The starting design was an 80-residue helical minibinder, modelled against a PilZ domain-containing protein from Betaproteobacteria. Its first two helices lay across several of the target's strands and reached an adjoining loop and helix. All structures and outcomes here came from computation, and no affinity was measured.

Target sequence: MRERRRNHRFNLQGKVLLELGGQRFEFPAADISVSGVGVMLDVAVLGAKPSGAVGICTIESPDLACPVEAYVSVMRIRRVGHQHLVGLRFESISDEQLQVIQAYESLLRARSAKRAAGPVSST

Starting binder sequence: NEEERKWELVEEFVRIKHRLFDYLDEREEESEDEEVFEEAEEIRRIARRFASRFEEERDNLEAFERIVEEFEGFYERVRQ

Co-folded model of the target and the binder:
């Protein structure tokens, strides 16, 4: 199996406002990357055939410098207990909003490197 | 109506983007030439600029029409 391009996903606290098929929803955010956002939901609320559907989302989080708006498509649906983890792929996102996500990723990488750098080099 | 037309244009934009990226992925899969990979990345950068403009103009139906038309023309040029 050919390995896909990896987009590391980072945990995200917040909510995703999703407009799909003329209906509006609000779900807890699960994770985010430069390519998409994951949400926890009961997939039944999305109606029939949610995979491949195109919508628009607004991602609101205290961890992001500002809300992120993007056109998305419903991609991977994976069962997690009584809910589903649904991947929303960014189909159209501005460079400015993509930079908001990249800044969050850089902050998290910096935090991880700081915690991991406790031992000092002996040389 | 305007809302329905807007969503038609969003779906068309996404369709063009998917066809373009599928084409680029196919070219890269069949090649070991670094120039092919570099060209594909340049094309992806241009497509990302189209996507950025599209999101920035999301309340402007006339802009949507122009951007989709331009993006389709770009795709056709890449394919020739």
């Amino acid at each position: 199996m050919r390995e896909r391009r990896r987009n590391h996903r980072f945990n995200l606290q917040g909510k995703v406002l999703l407009e799909l098929g003329g209906q509006r929803f609000e779900f807890p955010a699960a994770d985010i990357s430069v390519s998409g956002v994951g949400v926890m939901l009961d997939v039944a609320v999305l109606g029939a055939k949610p995979s491949g559907a195109v919508g628009i989302c607004t991602i609101e989080s205290p961890d992001l410098a500002c809300p992120v708006e993007a056109y998305v498509s419903v991609m991977r649906i994976r069962r997690v207990g009584h809910q589903h983890l649904v991947g929303l792929r960014f189909e159209s996102i501005s460079d400015e909003q993509l930079q908001v996500i990249q800044a969050y990723e850089s902050l998290l990488r910096a935090r991880s490197a700081k915690r991991a750098a406790g031992p000092v080099s002996s040389t | 109506n305007e809302e329905e037309r807007k969503w038609e244009l969003v779906e068309e934009f996404v369709r063009i983007k998917h066809r373009l990226f599928d084409y680029l992925d196919e070219r890269e899969e069949e090649s070991e030439d670094e120039e092919v990979f570099e060209e594909a990345e340049e094309i992806r950068r241009i497509a990302r600029r189209f996507a950025s403009r599209f999101e920035e103009e999301r309340d402007n139906l006339e802009a949507f029409e122009r951007i989709v038309e331009e993006f389709e023309g770009f795709y056709e040029r890449v394919r020739q």

Binder residues W7, V10, F54, R58 and F64 gathered around target Y71. Further along helix 1, binder V14, K17 and H18 met target E91, while A51, S52 and E55 on helix 2 followed the target's stretch from S92 to D95.

Introduced into the starting design, A51D produced a predicted loss in binding. Binder A51 had rested against target S92 and hydrogen-bonded to it through the backbone. The variant could not be placed reliably on the target, so the cause was a matter of inference: aspartate probably brought too much bulk, along with a charge that is costly to bury. The starting sequence remained the working design.

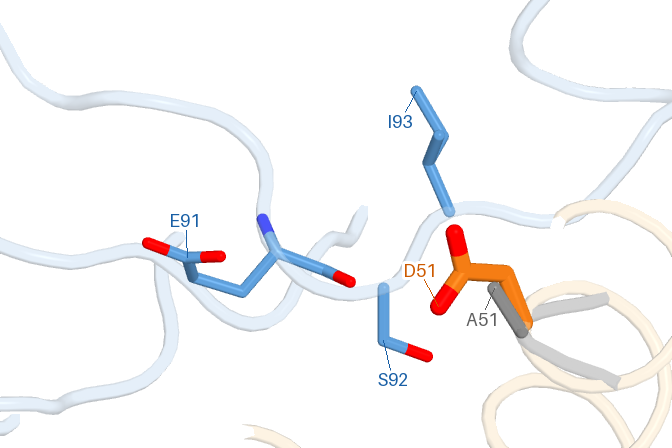
A51D laid onto the earlier pose beside target E91, S92 and I93, with the old side chain gray, the new one orange and target residues blue. Only one of the repeated predictions is pictured each time, with dashes for its possible hydrogen bonds; the discussion ignores those that don't recur across predictions.

The predicted binding outcome for F64W, compared with the working design, was a loss. From helix 3 of the binder, F64 had reached target Y71, and with tryptophan there no dependable complex emerged. Both side chains are aromatic, but the larger indole may not have fitted among the other binder residues around that tyrosine.

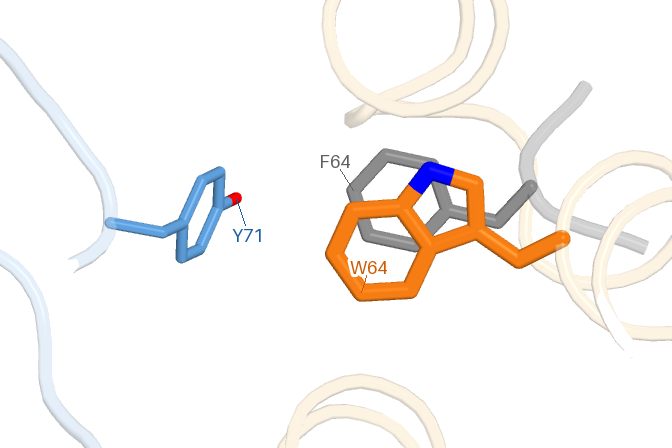
F64W beside target Y71.

For W7K, the computed binding outlook was negative. On helix 1, binder W7 had covered target V54, G55, I56 and Y71, a largely nonpolar patch of strand, and the lysine variant found no well-defined position. A flexible, charged chain was presumably a poor replacement for a broad ring that could lie over the glycine and its neighbours.

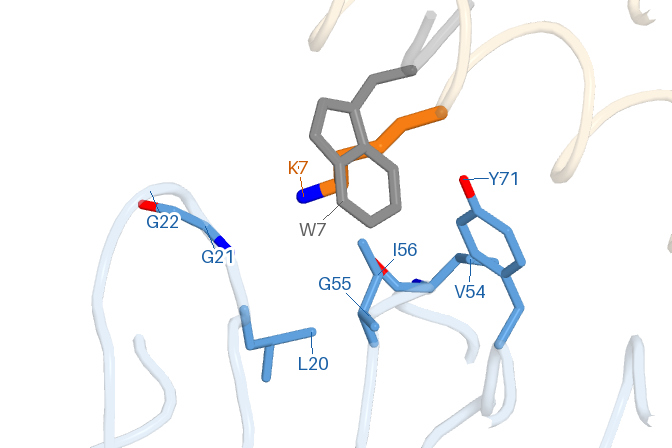
W7K with target V54, G55, I56 and Y71, and nearby L20 to G22.

In silico, H18M lowered the expected affinity. Binder H18 had lain against target R89 and E91 and formed hydrogen bonds with both, whereas the variant's placement was uncertain. Methionine lacks the polar ring nitrogens of histidine, which likely made it a poor partner for these charged residues.

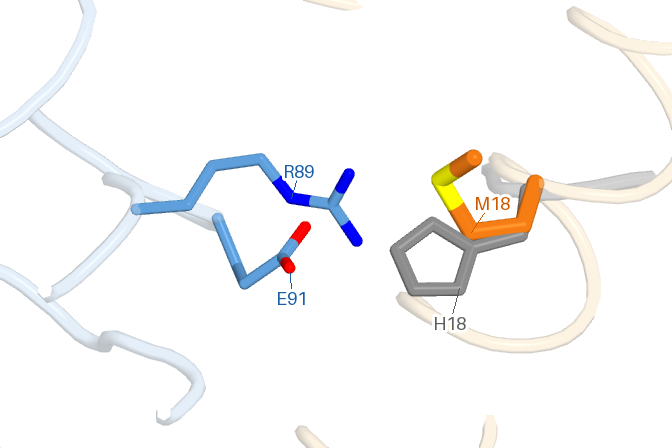
H18M superposed on the earlier pose, with target R89 and E91.

In comparison to the working design, the binder carrying V14S showed a loss of predicted affinity. V14, one turn from H18 on the binder, had pressed against target E91. The serine variant gave no trustworthy arrangement to inspect. Although E91 ends in a charge, its stem is nonpolar, and valine may have covered it in a way that a small polar residue could not.

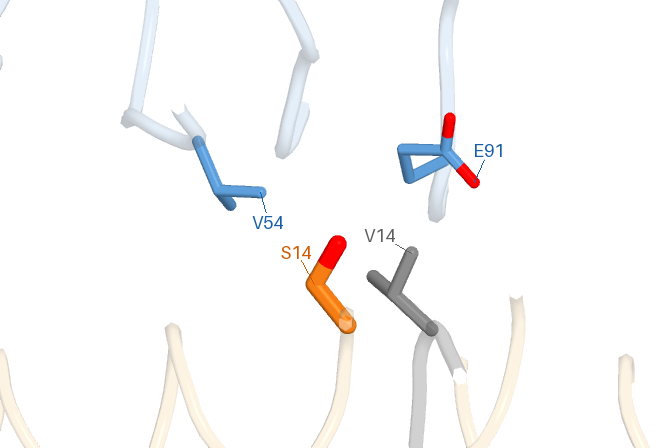
V14S near target V54 and E91.

Placed in the working design, R48M produced a modelled loss in binding. Binder R48, on helix 2, had only grazed target D95 and L98, yet the variant did not dock convincingly. Such faint contacts explained little, though removing a polar, positive group near the acidic D95 may have mattered.

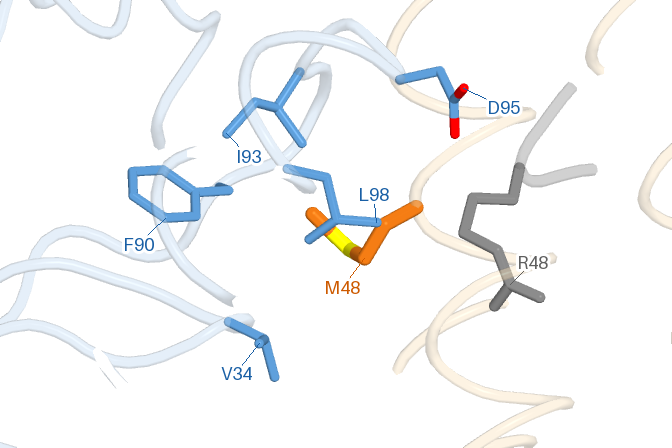
R48M among target V34, F90, I93, D95 and L98.

With the working design as the reference, the computed outcome for K17H was a loss. Binder K17 had run alongside target E91 and formed a salt bridge with it. With histidine, the binding mode was unresolved. Being shorter and mostly uncharged at neutral pH, histidine probably could not maintain that ion pair.

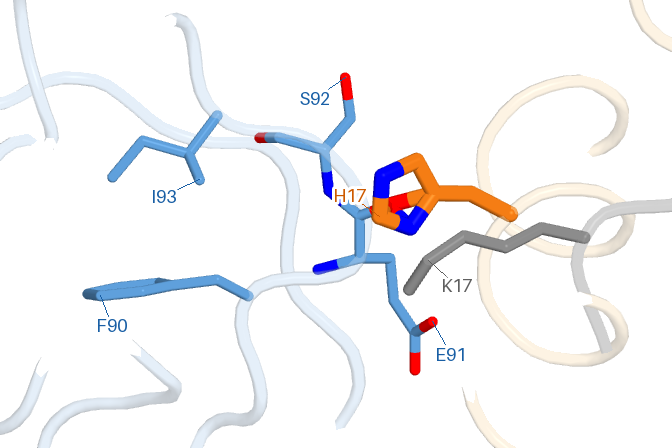
K17H facing target F90, E91, S92 and I93.

The predicted binding outlook for E41D together with R48Q was positive. Position 41, on binder helix 2, had no consistent target contact with either acid. Q48, unlike the loosely engaged arginine, hydrogen-bonded to target D95 and the backbone of I93, and settled against L98. Elsewhere, binder K17 gained a hydrogen bond to the backbone of target F90, and binder E3 no longer sat near the like charge of target E19. Binder S52 and R58 lost their packing against target S94 and Y71, respectively.

A glutamine amide can both donate and accept hydrogen bonds, which could explain why it suited a site where methionine had not. The substitutions were not tested separately, however, so neither could take sole credit. Both entered the working design.

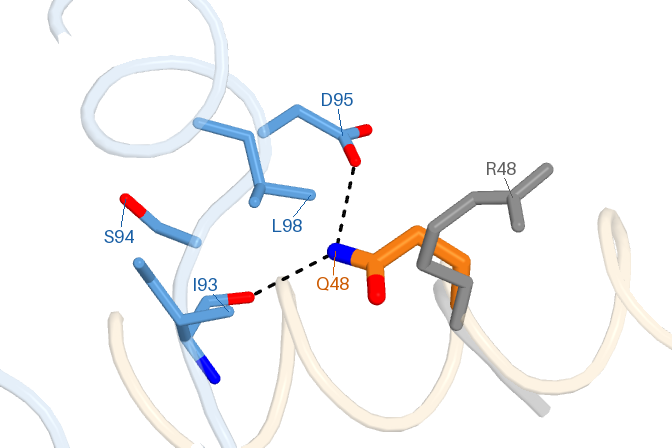
R48Q with target I93, S94, D95 and L98.

In silico, A51I sharply lowered the expected affinity. In the updated working design, binder A51 still made its backbone hydrogen bond to target S92, but the isoleucine variant had no credible docking geometry. That bond required the chains to approach closely, and a branched side chain plausibly held them apart.

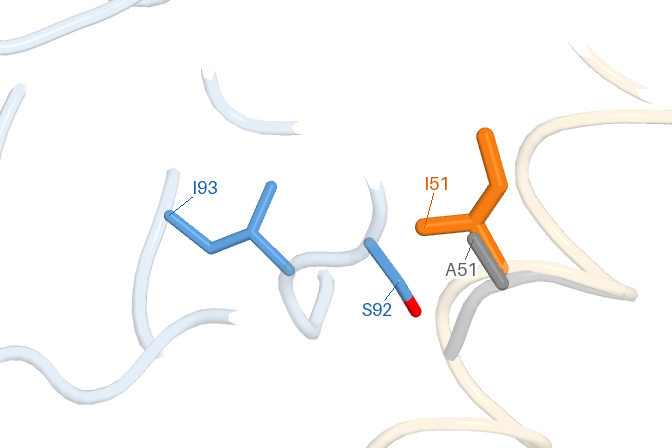
A51I overlaid on the earlier pose, next to target S92 and I93.

Relative to the working design, the binder carrying K17Q showed a large loss of predicted affinity. Binder K17 had been engaging both the backbone of target F90 and the charge of E91, and without it the complex was poorly defined. Glutamine can form hydrogen bonds but no salt bridge. Taken with K17H, this suggested that the site needed lysine's charge, its reach, or both.

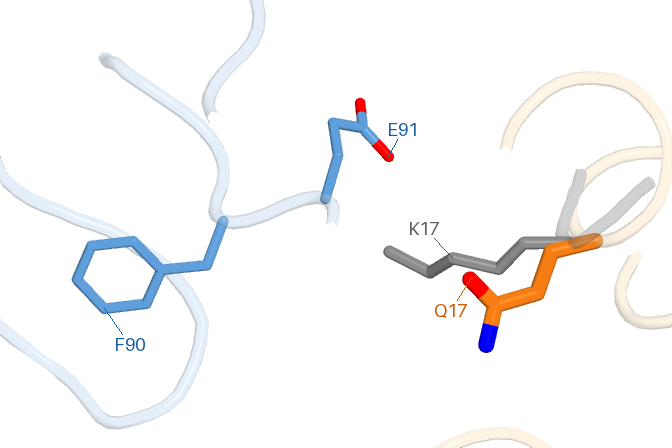
K17Q laid onto the earlier pose, with target F90 and E91.

Introduced into the working design, F54M produced a computed loss in binding. F54, on binder helix 2, had sat against target Y71, whereas methionine only brushed Y71 and S92. The flat, rigid ring apparently offered the tyrosine a surface that a flexible chain could not match, despite being similarly hydrophobic.

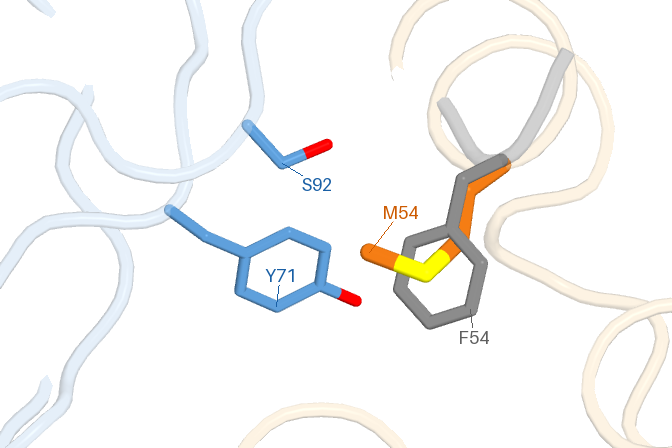
F54M beside target Y71 and S92.

The modelled outcome for A51H, set against the working design, was a large loss. No reliable complex remained in which to look for the backbone hydrogen bond between binder position 51 and target S92. Acidic, aliphatic and aromatic replacements had now all fared worse than alanine, pointing to size as the likely common problem.

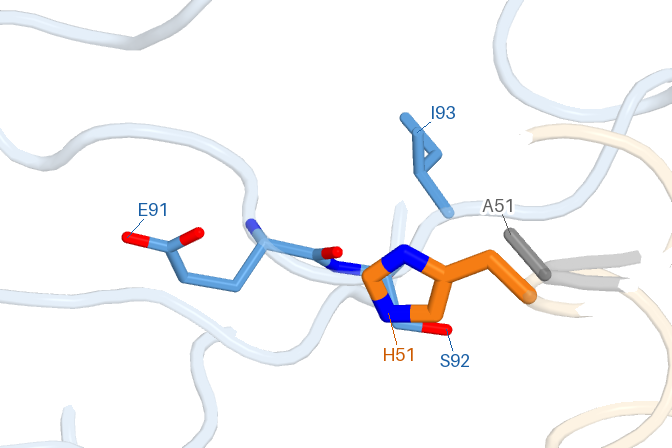
A51H superposed on the earlier pose, near target E91, S92 and I93.

For D25Q with E29D, the predicted binding outlook was about neutral. On binder helix 1, D25 had skimmed target R2 and E29 had leaned on it, while neither replacement kept a lasting contact. These interactions with the target's N-terminal end seemed to contribute little. The pair was not carried forward.

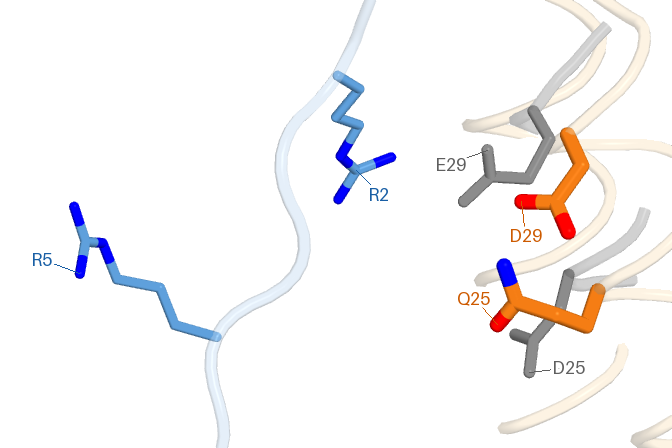
D25Q and E29D with target R2 and R5.

In silico, D25E combined with R58M greatly lowered the expected affinity. Binder D25 had made only glancing contact with target R2, but R58, in the loop after helix 2, had formed a salt bridge with target E69. The variant could not be positioned with any certainty. Loss of the bridge was the more plausible cause, given the earlier tolerance at position 25, although the paired change did not establish it.

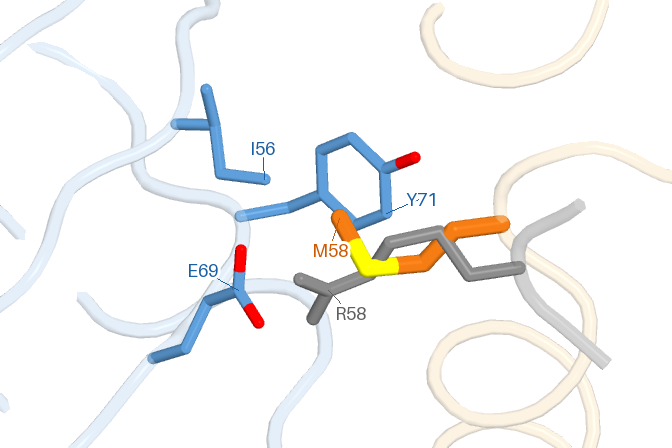
R58M near target I56, E69 and Y71.

Compared with the working design, the binder carrying A51L showed a steep loss of computed affinity. Where alanine had allowed a backbone hydrogen bond to target S92, leucine left the docking unsettled. Leucine is very comfortable in helices, so crowding was a likelier explanation than a weakened helix.

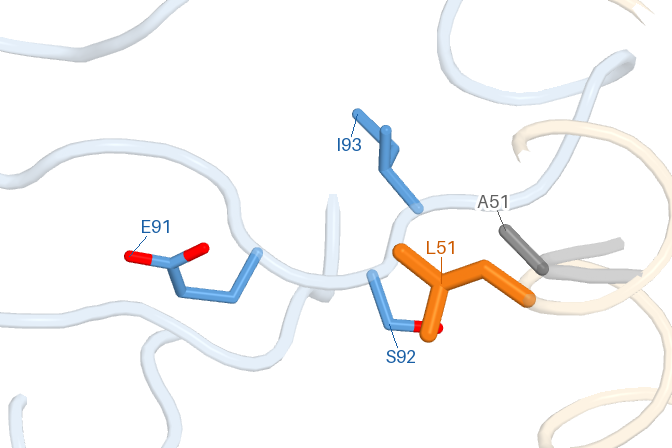
A51L overlaid on the earlier pose, with target E91, S92 and I93.

Added to the working design, F37Y produced a predicted gain in binding. F37, on binder helix 2, had rested on target R4. Y37 instead lay against target R2 and made hydrogen bonds involving the backbone of M1 and R2. Binder D25 also gained a salt bridge with target R4, although binder E3 came close to the like-charged target E19 again.

The added hydroxyl probably let the ring engage exposed backbone while keeping its aromatic surface. Chain ends are often mobile, so the exact geometry deserved caution. F37Y was kept in the working design.

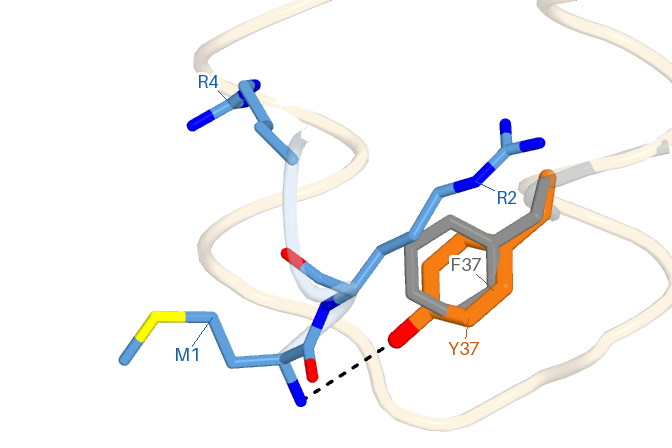
F37Y beside target M1, R2 and R4.

The computed binding outcome for E55W, against this new working design, was a large gain. Binder E55 had hydrogen-bonded to the backbone of target Y71 and touched Y71, S92, I93 and S94. W55 spread across target I56, E69, A70, Y71 and I93, with a backbone hydrogen bond to S92. Binder V14 gained packing against target V54, as did binder K17 against target E91. Meanwhile, binder E3 moved clear of target E19, Y37 lost its bond to target M1, and R58 came off target I56.

The indole likely filled a partly nonpolar surface that glutamate had covered poorly. It also removed a negative charge that had lain near target E69 in the starting model. E55W joined the working design.

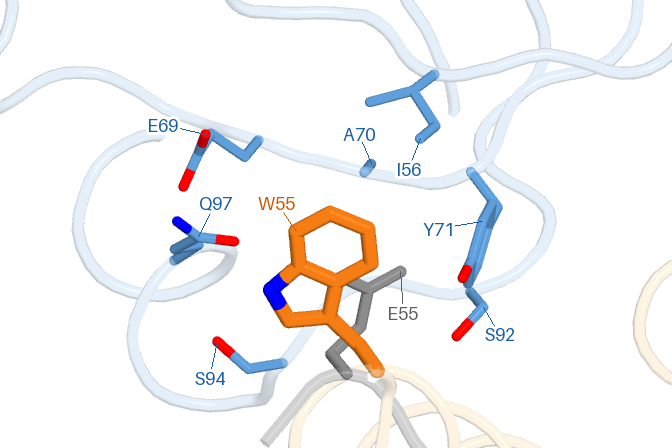
E55W among target I56, E69, A70, Y71, S92, S94 and Q97.

For W7Q, the modelled binding outlook was strongly negative. The broad contact of binder W7 with target V54, G55, I56 and Y71 gave way to a hydrogen bond to the backbone of V54, and binder K17 lost its bond to the backbone of target F90. As with lysine, a polar chain seemed unable to make up for the missing ring, and W7 was retained.

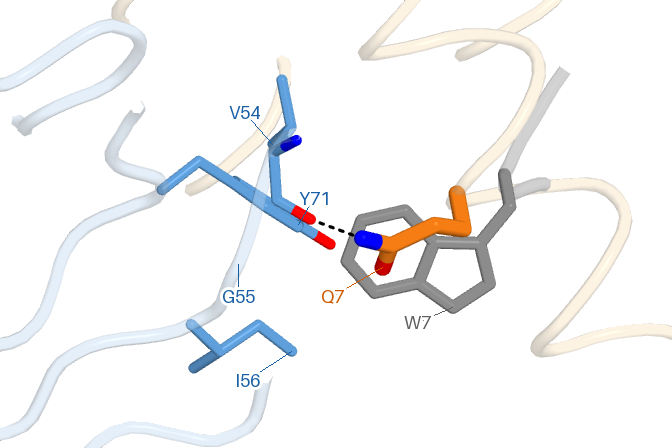
W7Q with target V54, G55, I56 and Y71.

The best design overall carried F37Y, E41D, R48Q and E55W. It was predicted to bind far better than the start, and its interface was modelled with confidence. In that model, binder D41 formed a salt bridge with target R4, although binder R44 placed a like charge nearby. Binder R58 lay against target Y71, and neither its bridge to E69 nor the N-terminal contacts of Y37 were among the main interactions.

Final binder sequence: NEEERKWELVEEFVRIKHRLFDYLDEREEESEDEEVYEEADEIRRIAQRFASRFWEERDNLEAFERIVEEFEGFYERVRQ

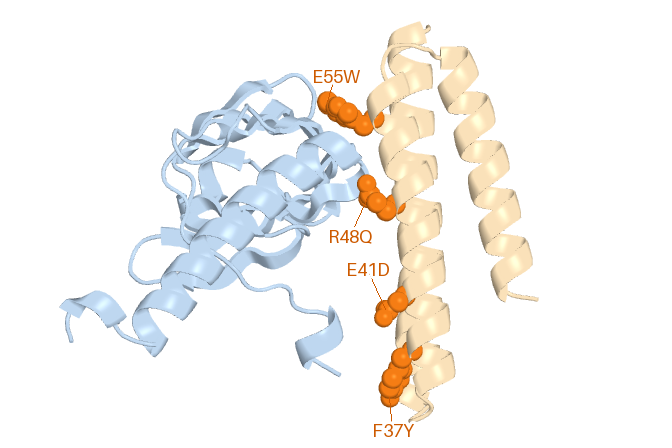
The final complex, with the target pale blue, the binder pale orange and the side chains changed from the start shown as orange spheres.

Against this target, the predictions favored aromatic coverage of Y71 and the neighbouring strand surface, supplied by tryptophans at binder positions 7 and 55 and phenylalanines at 54 and 64. Around target R89 to E91, they favored a nonpolar valine at binder position 14, a positive lysine at 17 and a hydrogen-bonding histidine at 18. Along target S92 to L98, they preferred a small alanine at binder position 51 and glutamine at 48, the latter tested only together with D41. Tyrosine was preferred to phenylalanine at binder position 37, near the target's N-terminus. On the binder, the predictions argued against anything larger than alanine at 51, flexible polar chains at 7, neutral residues at 17, methionine at 48 or 54, a bigger ring at 64 and, less certainly, giving up the arginine at 58.